The target is MK0012, a UPF0254 family protein from Methanopyri. The site of interest combines helix, strand and loop, and faces the four strands of a 94-residue minibinder.

Target sequence: MLRVATAECFTHGFVGREIHASASGYTGELGSEILGTELEGKVSVVAACFIPTVSGLRSLLGIDPPEPDEVSKSGAKAYREETDRKVAVMMARAVRERTGADVGIGTTAGIGRGAICLDDGEITLLGRTDVHANLLKPDERIRKRQLQGIKRSLVMFRAYFRCELDELLEEEWVEEVTRDLP

Starting binder, the first lead: GEEEFIKQAAELLKKVKTKEDKEKLKEKIKEYLKEFYGAENVEMKKSGTSTDGRRKAGALATAADGNQFLIKLSVDESSEYRFKLYIFPSEDSN

Computed backbone of the complex, before any changes:
Amino acid sequence: MLRVATAECFTHGFVGREIHASASGYTGELGSEILGTELEGKVSVVAACFIPTVSGLRSLLGIDPPEPDEVSKSGAKAYREETDRKVAVMMARAVRERTGADVGIGTTAGIGRGAICLDDGEITLLGRTDVHANLLKPDERIRKRQLQGIKRSLVMFRAYFRCELDELLEEEWVEEVTRDLP
Amino acid sequence: GEEEFIKQAAELLKKVKTKEDKEKLKEKIKEYLKEFYGAENVEMKKSGTSTDGRRKAGALATAADGNQFLIKLSVDESSEYRFKLYIFPSEDSN
């Protein structure tokens, strides 16, 4: 079984839940068209974690992310896009290591397009949405960014599983990064 | 033994430059799966990346009996390699 764990902010745990539904052989809400049936019996979601705060990241993942300039009314971290990229990498790597999963997925988005990271201990993929939104001044773009983030996270995982990274990396919204850099 | 086949695959990965080199690596992986897991008539997808001074390859192989194999292989310039194999049995396999 390929083991997967997710640490999610702006995608609200949906990435892990959609992978779990596909791996379990039943229809999810968002990912059935993207994931199809090929994960069934081959993938195990060890944990899907919704962690919107710095204190949650520290206590559950044991990481020390940067202090955000501002937090939302509910205390959710709000970073700019460049910091989202670094934090998504930290989240993906930590959730993989803490759970013993083969693959970790981290998602976070404050002000900007957000960041999506997939890490397997050898490869680090870093993606984004094309939707600019602001967690501190939420409007309808928040949900659009969230939906695209969920779908692109599933596309990244599908390409990883299918060994289609050459094709994935032709896209402008995803890149492979070094393990020494966010 | 099994380790020797993996080392040979890692050396091929280290030196991949052309499409022909990629085919040689693909054929070595097929030989490995046949020799050690009895996988016959394998259909295979393969991709690769190179970061941090390491070459990294993934392969998803499906044998005629429906068994699947996911392979992750990486190697650095000093020939230190890492290898992972995931076996996905068909419903009818033991």

Every structure and binding outcome here comes from a prediction model, and none has been measured. Replacements are always in the binder.

## Candidate 1

L70, on strand 3, rests against target L2. Does L70->K make the design a weaker binder?

Prediction: Yes, much weaker. The model finds no reliable pose, probably because a charged amine suits this nonpolar contact poorly.

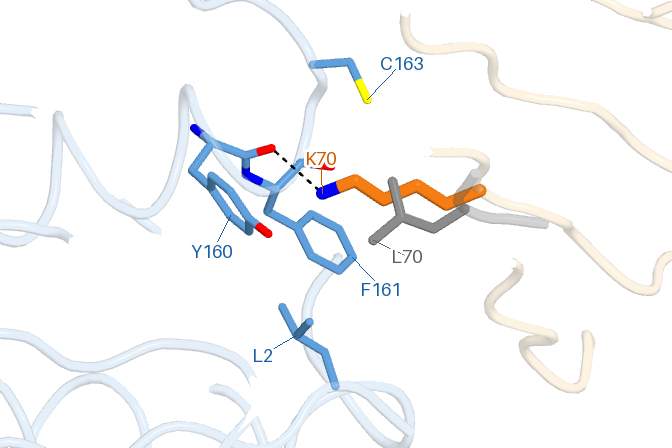
L70->K near target L2, Y160, F161 and C163, with the old side chain gray, the new orange and target residues blue. These views use one predicted model apiece and draw its polar contacts as dashes; the discussion ignores those that don't recur across predictions.

## Candidate 2

S74, on strand 3, hydrogen-bonds to target E122. Can S74->A out-bind the current lead?

Prediction: No, it falls far short. Alanine still touches E122, but binder S47 loses its hold on target C163. The missing hydroxyl likely matters beside a carboxylate.

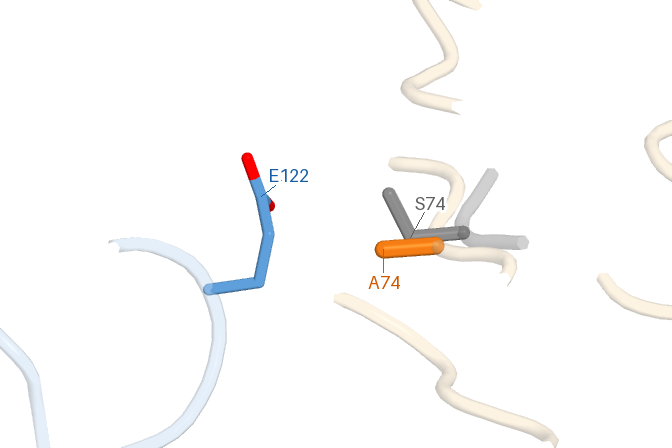
S74->A beside target E122.

## Candidate 3

A59, on strand 2, only grazes target C163. Does A59->E hurt binding?

Prediction: Yes, badly. No convincing complex forms. So light a contact explains little, though added bulk and charge may disturb the binder's fold.

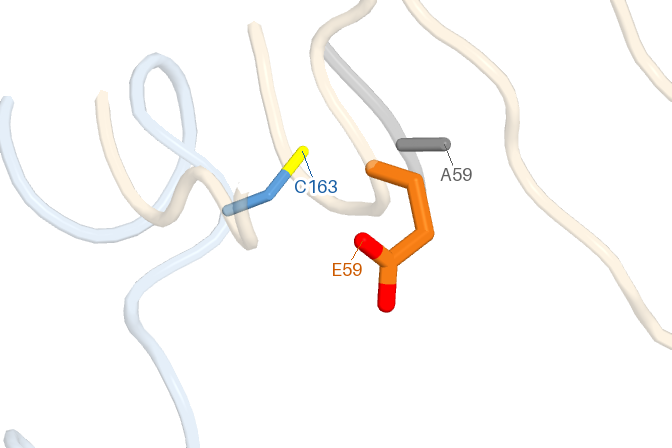
A59->E near target C163, overlaid on the lead's pose.

## Candidate 4

Y86, on strand 4, lies against target L2 and D102 and hydrogen-bonds to the latter. Would Y86->H count as affinity maturation?

Prediction: No, it erodes affinity sharply. Histidine keeps L2 but loses D102. Its smaller, more polar ring probably covers this patch less well.

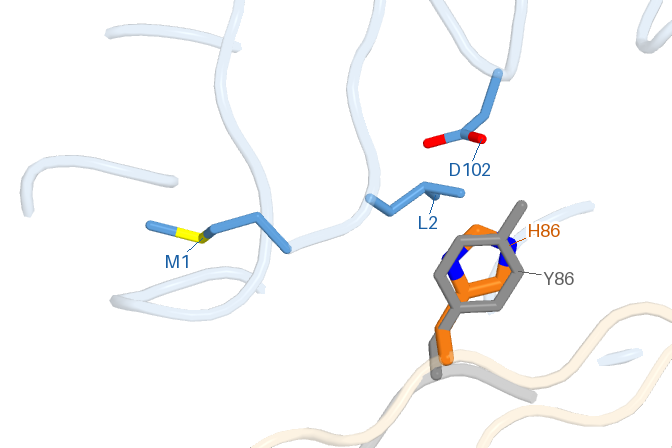
Y86->H with target M1, L2 and D102.

## Candidate 5

S47, on strand 1, touches target C163 and hydrogen-bonds to its backbone. What is the binding outcome of S47->Y?

Prediction: A reduction. Tyrosine reaches target I123 and L165, but the backbone bond goes, and binder T51 and D52 lose contacts with target E176 and T178. The ring may push the strand out of place.

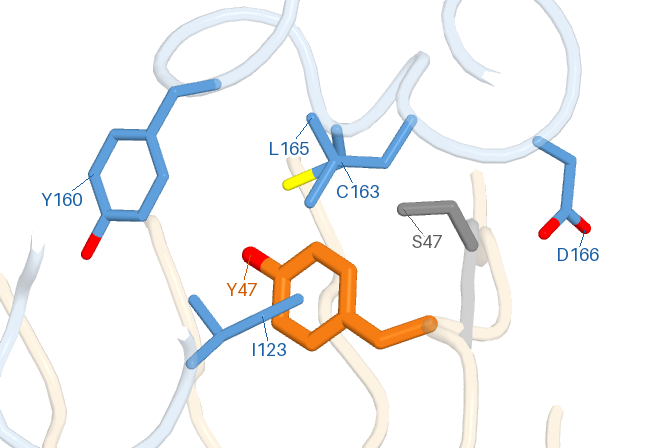
S47->Y near target I123, C163 and L165, with the old binder overlaid on the new pose.

## Candidate 6

K56 bonds to the backbone of target E122, touches I123 and pairs with E176. Binder Q68 hydrogen-bonds to target K42, binder K72 leans on target Y160, and binder F88 meets target K42 and F161. Are K56->L, Q68->R, K72->A and F88->A together a gain, loss or wash?

Prediction: A large loss, with no dependable pose. Polar and aromatic contacts are stripped together, so the blame cannot be divided.

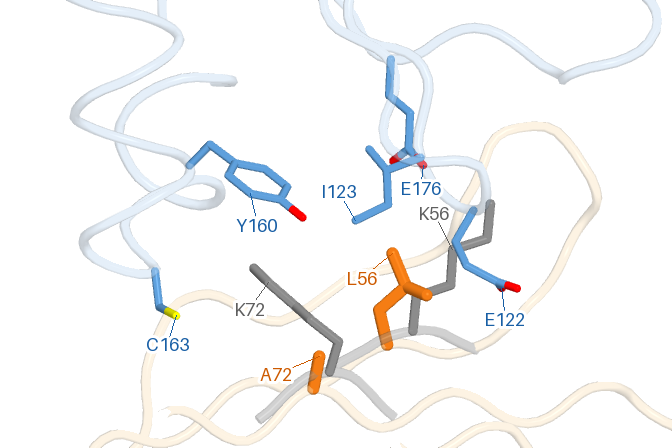
K56->L and K72->A near target E122, Y160 and E176, overlaid on the lead's pose.

## Candidate 7

F88, on strand 4, sits against target K42 and F161. Does F88->T alone weaken binding?

Prediction: Yes, greatly. The binder has no settled placement. Threonine is probably too short to replace a ring spanning lysine's hydrocarbon stem and a phenylalanine.

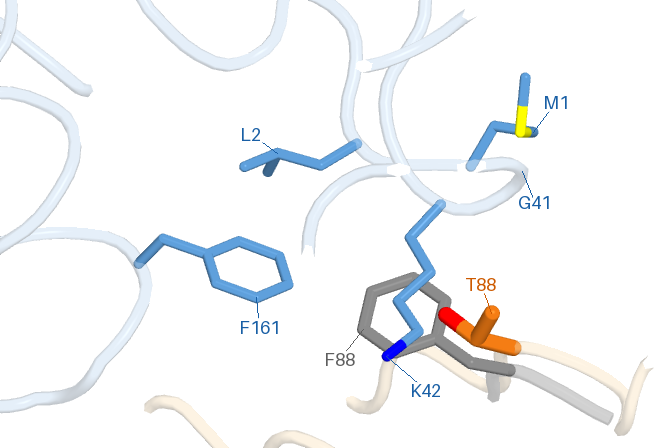
F88->T near target K42 and F161, overlaid on the lead's pose.

## Candidate 8

L60, on strand 2, contacts target R162. Can L60->M bind better than the current lead?

Prediction: No, it trails far behind. Methionine meets target F161 instead, while binder S47 and T49 lose their hydrogen bonds to target C163 and E176. The unbranched chain may seat the sheet differently.

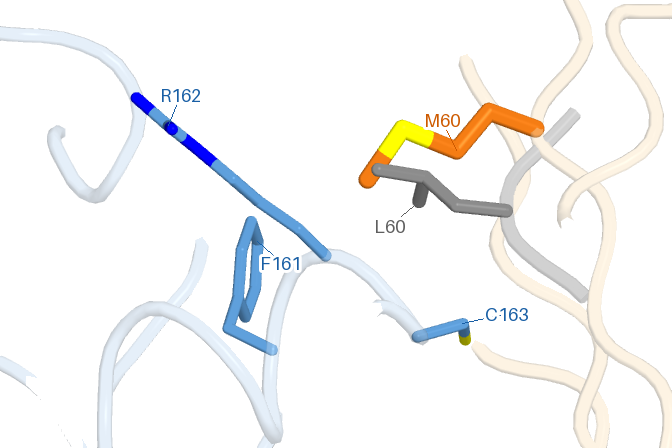
L60->M with target F161, R162 and C163.

## Candidate 9

L70->I exchanges the leucine against target L2 for its isomer. Does this harm binding?

Prediction: Yes, severely, and no trustworthy pose emerges. Since lysine also fails here, the position seems to need leucine's shape as well as its nonpolar character.

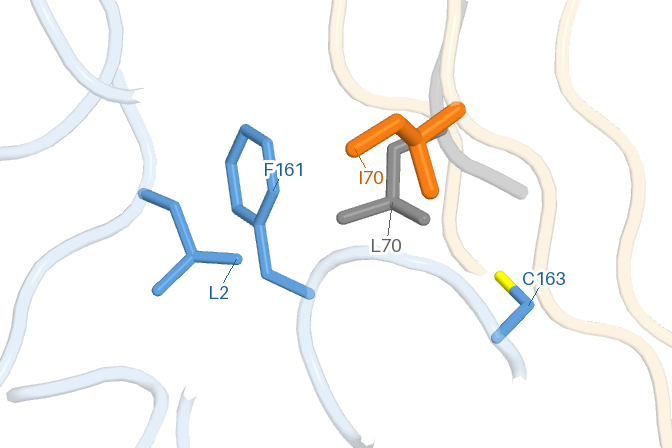
L70->I near target L2, F161 and C163.

## Candidate 10

K45, on strand 1, forms a salt bridge with target E164. Would K45->R mature affinity?

Prediction: No, affinity drops steeply. Arginine makes no such bridge and only brushes target C163. The charge is retained, so its bulkier head may be the difficulty.

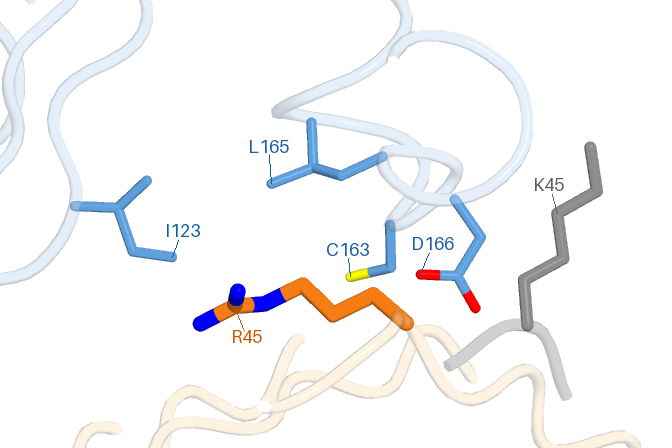
K45->R near target C163, L165 and D166, with the old binder overlaid on the new pose.

## Candidate 11

K46, on strand 1, has only slight contact with target C163. What does K46->E do to binding?

Prediction: It brings an improvement, and this becomes the current lead. Glutamate hardly touches the target either, but binder K45 now lies against target C163 and E164 and moves its salt bridge from E164 to E167. The benefit appears indirect.

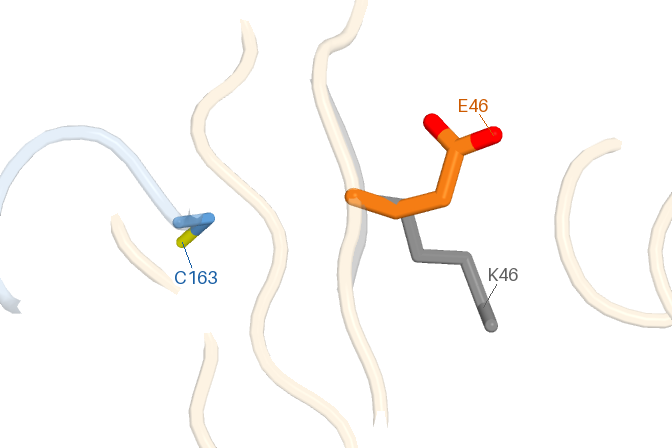
K46->E near target C163.

## Candidate 12

R55, on strand 2, makes no lasting target contact. A quick check on R55->K: gain, loss or wash?

Prediction: A wash, so the lead stays. Lysine also remains clear of the target, which probably explains the tolerance.

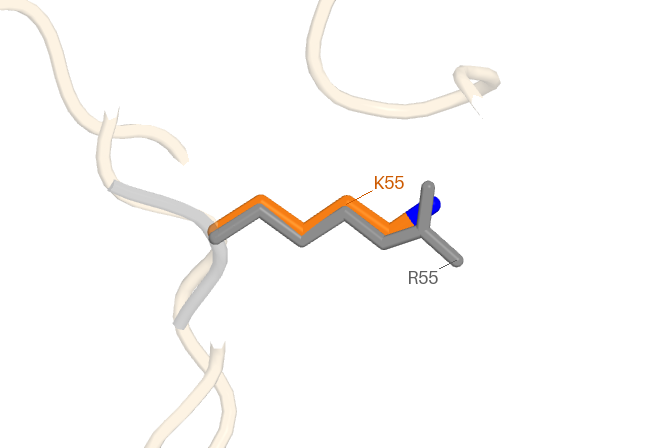
R55->K, with no target residue close enough to draw.

## Candidate 13

R54 and R82 form salt bridges with target E122. Binder A59 skims target C163, and binder Q68 bonds to target K42. Do R54->P, A59->L, Q68->A and R82->K make a weaker binder?

Prediction: Yes, far weaker. K82 keeps its bridge and L59 remains peripheral, but P54 and A68 lose touch with the target. Those losses, or proline distorting strand 2, could be responsible; no replacement is isolated.

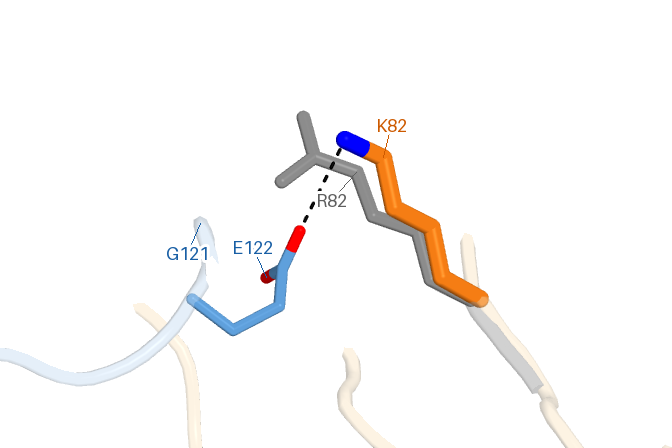
R82->K beside target G121 and E122.

## Candidate 14

Loop residue D52 touches target T178 and bonds to the backbone of R179. Binder Q68 bonds to target K42, binder L70 now lightly touches target L2, F161 and C163, and binder R82 pairs with target E122. Can D52->E, Q68->R, L70->Y and R82->M beat the current lead?

Prediction: No, they fall well short, without a credible pose. Earlier results make L70->Y a suspect, but any of them could contribute.

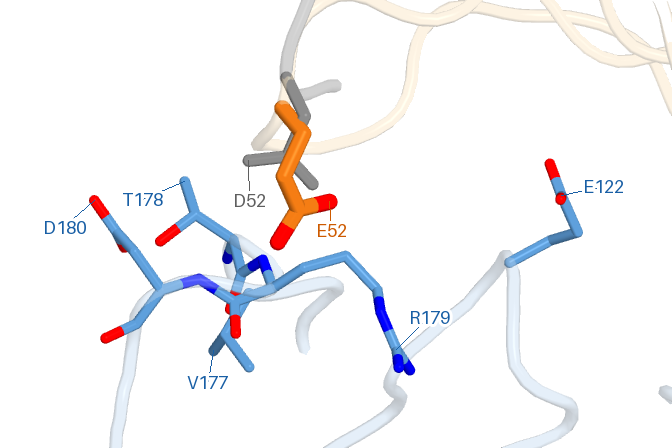
D52->E near target T178, R179 and D180, overlaid on the lead's pose.

## Candidate 15

K45 contacts target C163, E164 and E167. Binder E46 and G58 sit at the fringe of target C163, and the backbone of binder G48 bonds to target D166. Do K45->N, E46->L, G48->V and G58->F hurt binding?

Prediction: No, they help, and all carry forward as the current lead. N45 bonds to the backbone of target R162, while L46 and V48 make only glancing contact. F58 nestles among target I123, Y160, C163 and L165. Binder K22 gains a salt bridge with target D166, and binder S47 a bond to the backbone of target L165. Better packing and backbone bonding may both contribute, but the credit belongs to the set.

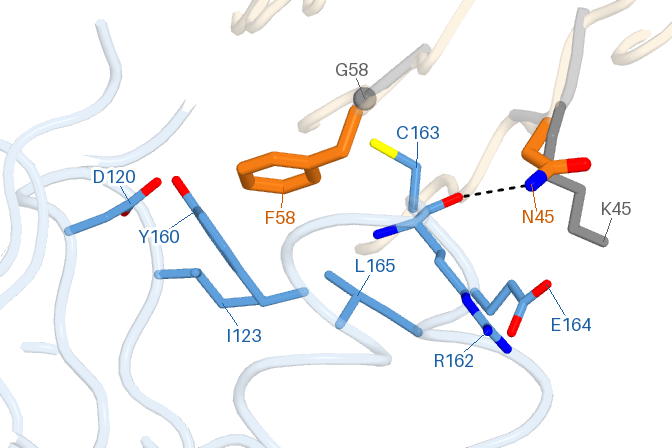
K45->N and G58->F with target I123, Y160, R162, C163 and L165.

## Candidate 16

F58, on strand 2, fills the space among target I123, Y160, C163 and L165. Is F58->Y an affinity-maturing replacement?

Prediction: No, affinity stays flat, and F58 is kept. Tyrosine preserves the packing and adds a hydrogen bond to target D120, which may only repay the cost of taking its hydroxyl out of water.

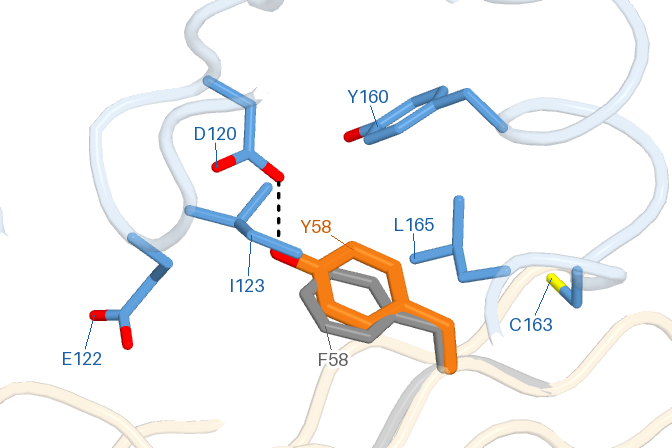
F58->Y with target D120, I123, Y160, C163 and L165.

## Candidate 17

L60 now lies against target F161, R162 and C163. Binder R82 and K84 pair with target E122 and D102, and binder F88 meets target K42 and F161. How does binding fare with L60->T, R82->L, K84->L and F88->M?

Prediction: It suffers a large reduction, and the pose is unresolved. Removing the salt bridges while altering sensitive nonpolar positions is a plausible cause, though the shares are unknown.

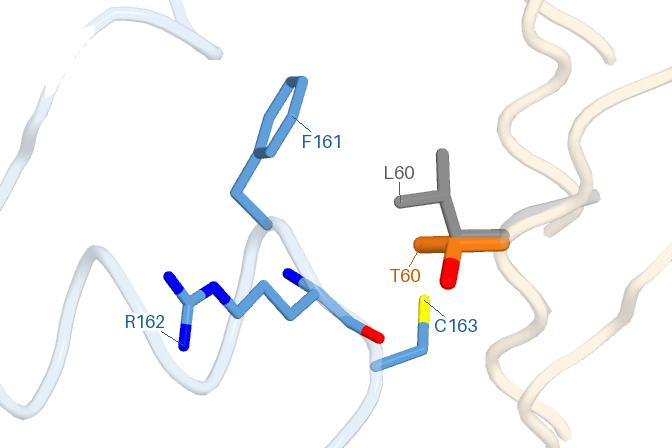
L60->T near target F161, R162 and C163, overlaid on the lead's pose.

## Candidate 18

A9 and Y32 sit in the binder's helices, without steady target contact. Binder F58 touches target I123, Y160, C163 and L165, and binder Y86 touches target L2 and bonds to D102. Are A9->I, Y32->F, F58->G and Y86->F a gain, loss or wash?

Prediction: A wash, leaving the lead unchanged. I9 and F32 stay off the target, and F86 still covers L2 and D102 without the hydrogen bond. G58 gives up the ring's packing, while binder K56 and K72 pick up target I123 and Y160. Neither the F58 ring nor the Y86 hydroxyl seems essential in this combination, though the other replacements could be compensating.

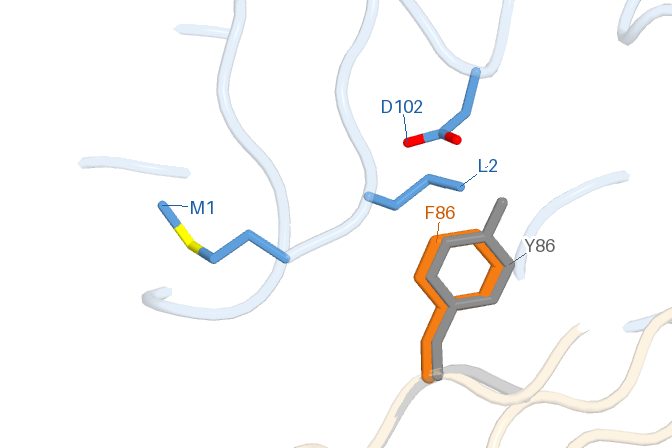
Y86->F with target M1, L2 and D102.

## What the target wants

The best design is candidate 15, carrying K45->N, K46->L, G48->V and G58->F relative to the start. It is predicted to bind far better than the starting binder, with a confidently modelled interface.

Final sequence: GEEEFIKQAAELLKKVKTKEDKEKLKEKIKEYLKEFYGAENVEMNLSVTSTDGRRKAFALATAADGNQFLIKLSVDESSEYRFKLYIFPSEDSN

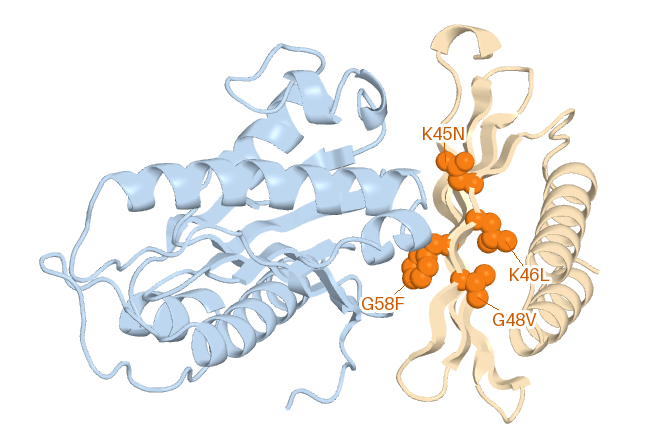
The final complex, with the target pale blue, the binder pale orange and side chains that differ from the start as orange spheres.

The predictions favor closely fitted nonpolar side chains: binder L70 against target L2, L60 against target F161 to C163, and F88 against target K42 and F161. Binder position 86 appears to want a six-membered aromatic ring over target L2 and D102. At binder position 58, phenylalanine and tyrosine do equally well, and a ring may be optional.

Around these, the predictions favor small polar groups, especially binder S47 by the backbone of target C163 and binder S74 at target E122. The best design also sets N45 by the backbone of target R162, T49 and T51 at target E176, and D52 by the backbone of target R179. Its K22, K72, R82 and K84 pair with target D166, D120, E122 and D102 respectively, though none is tested alone.

The predictions argue against bulk at binder position 47, glutamate at 59 and a small side chain at 88. They also discourage assuming that similar residues are interchangeable at this interface, since L70->I, L60->M and K45->R each bring a large computed loss.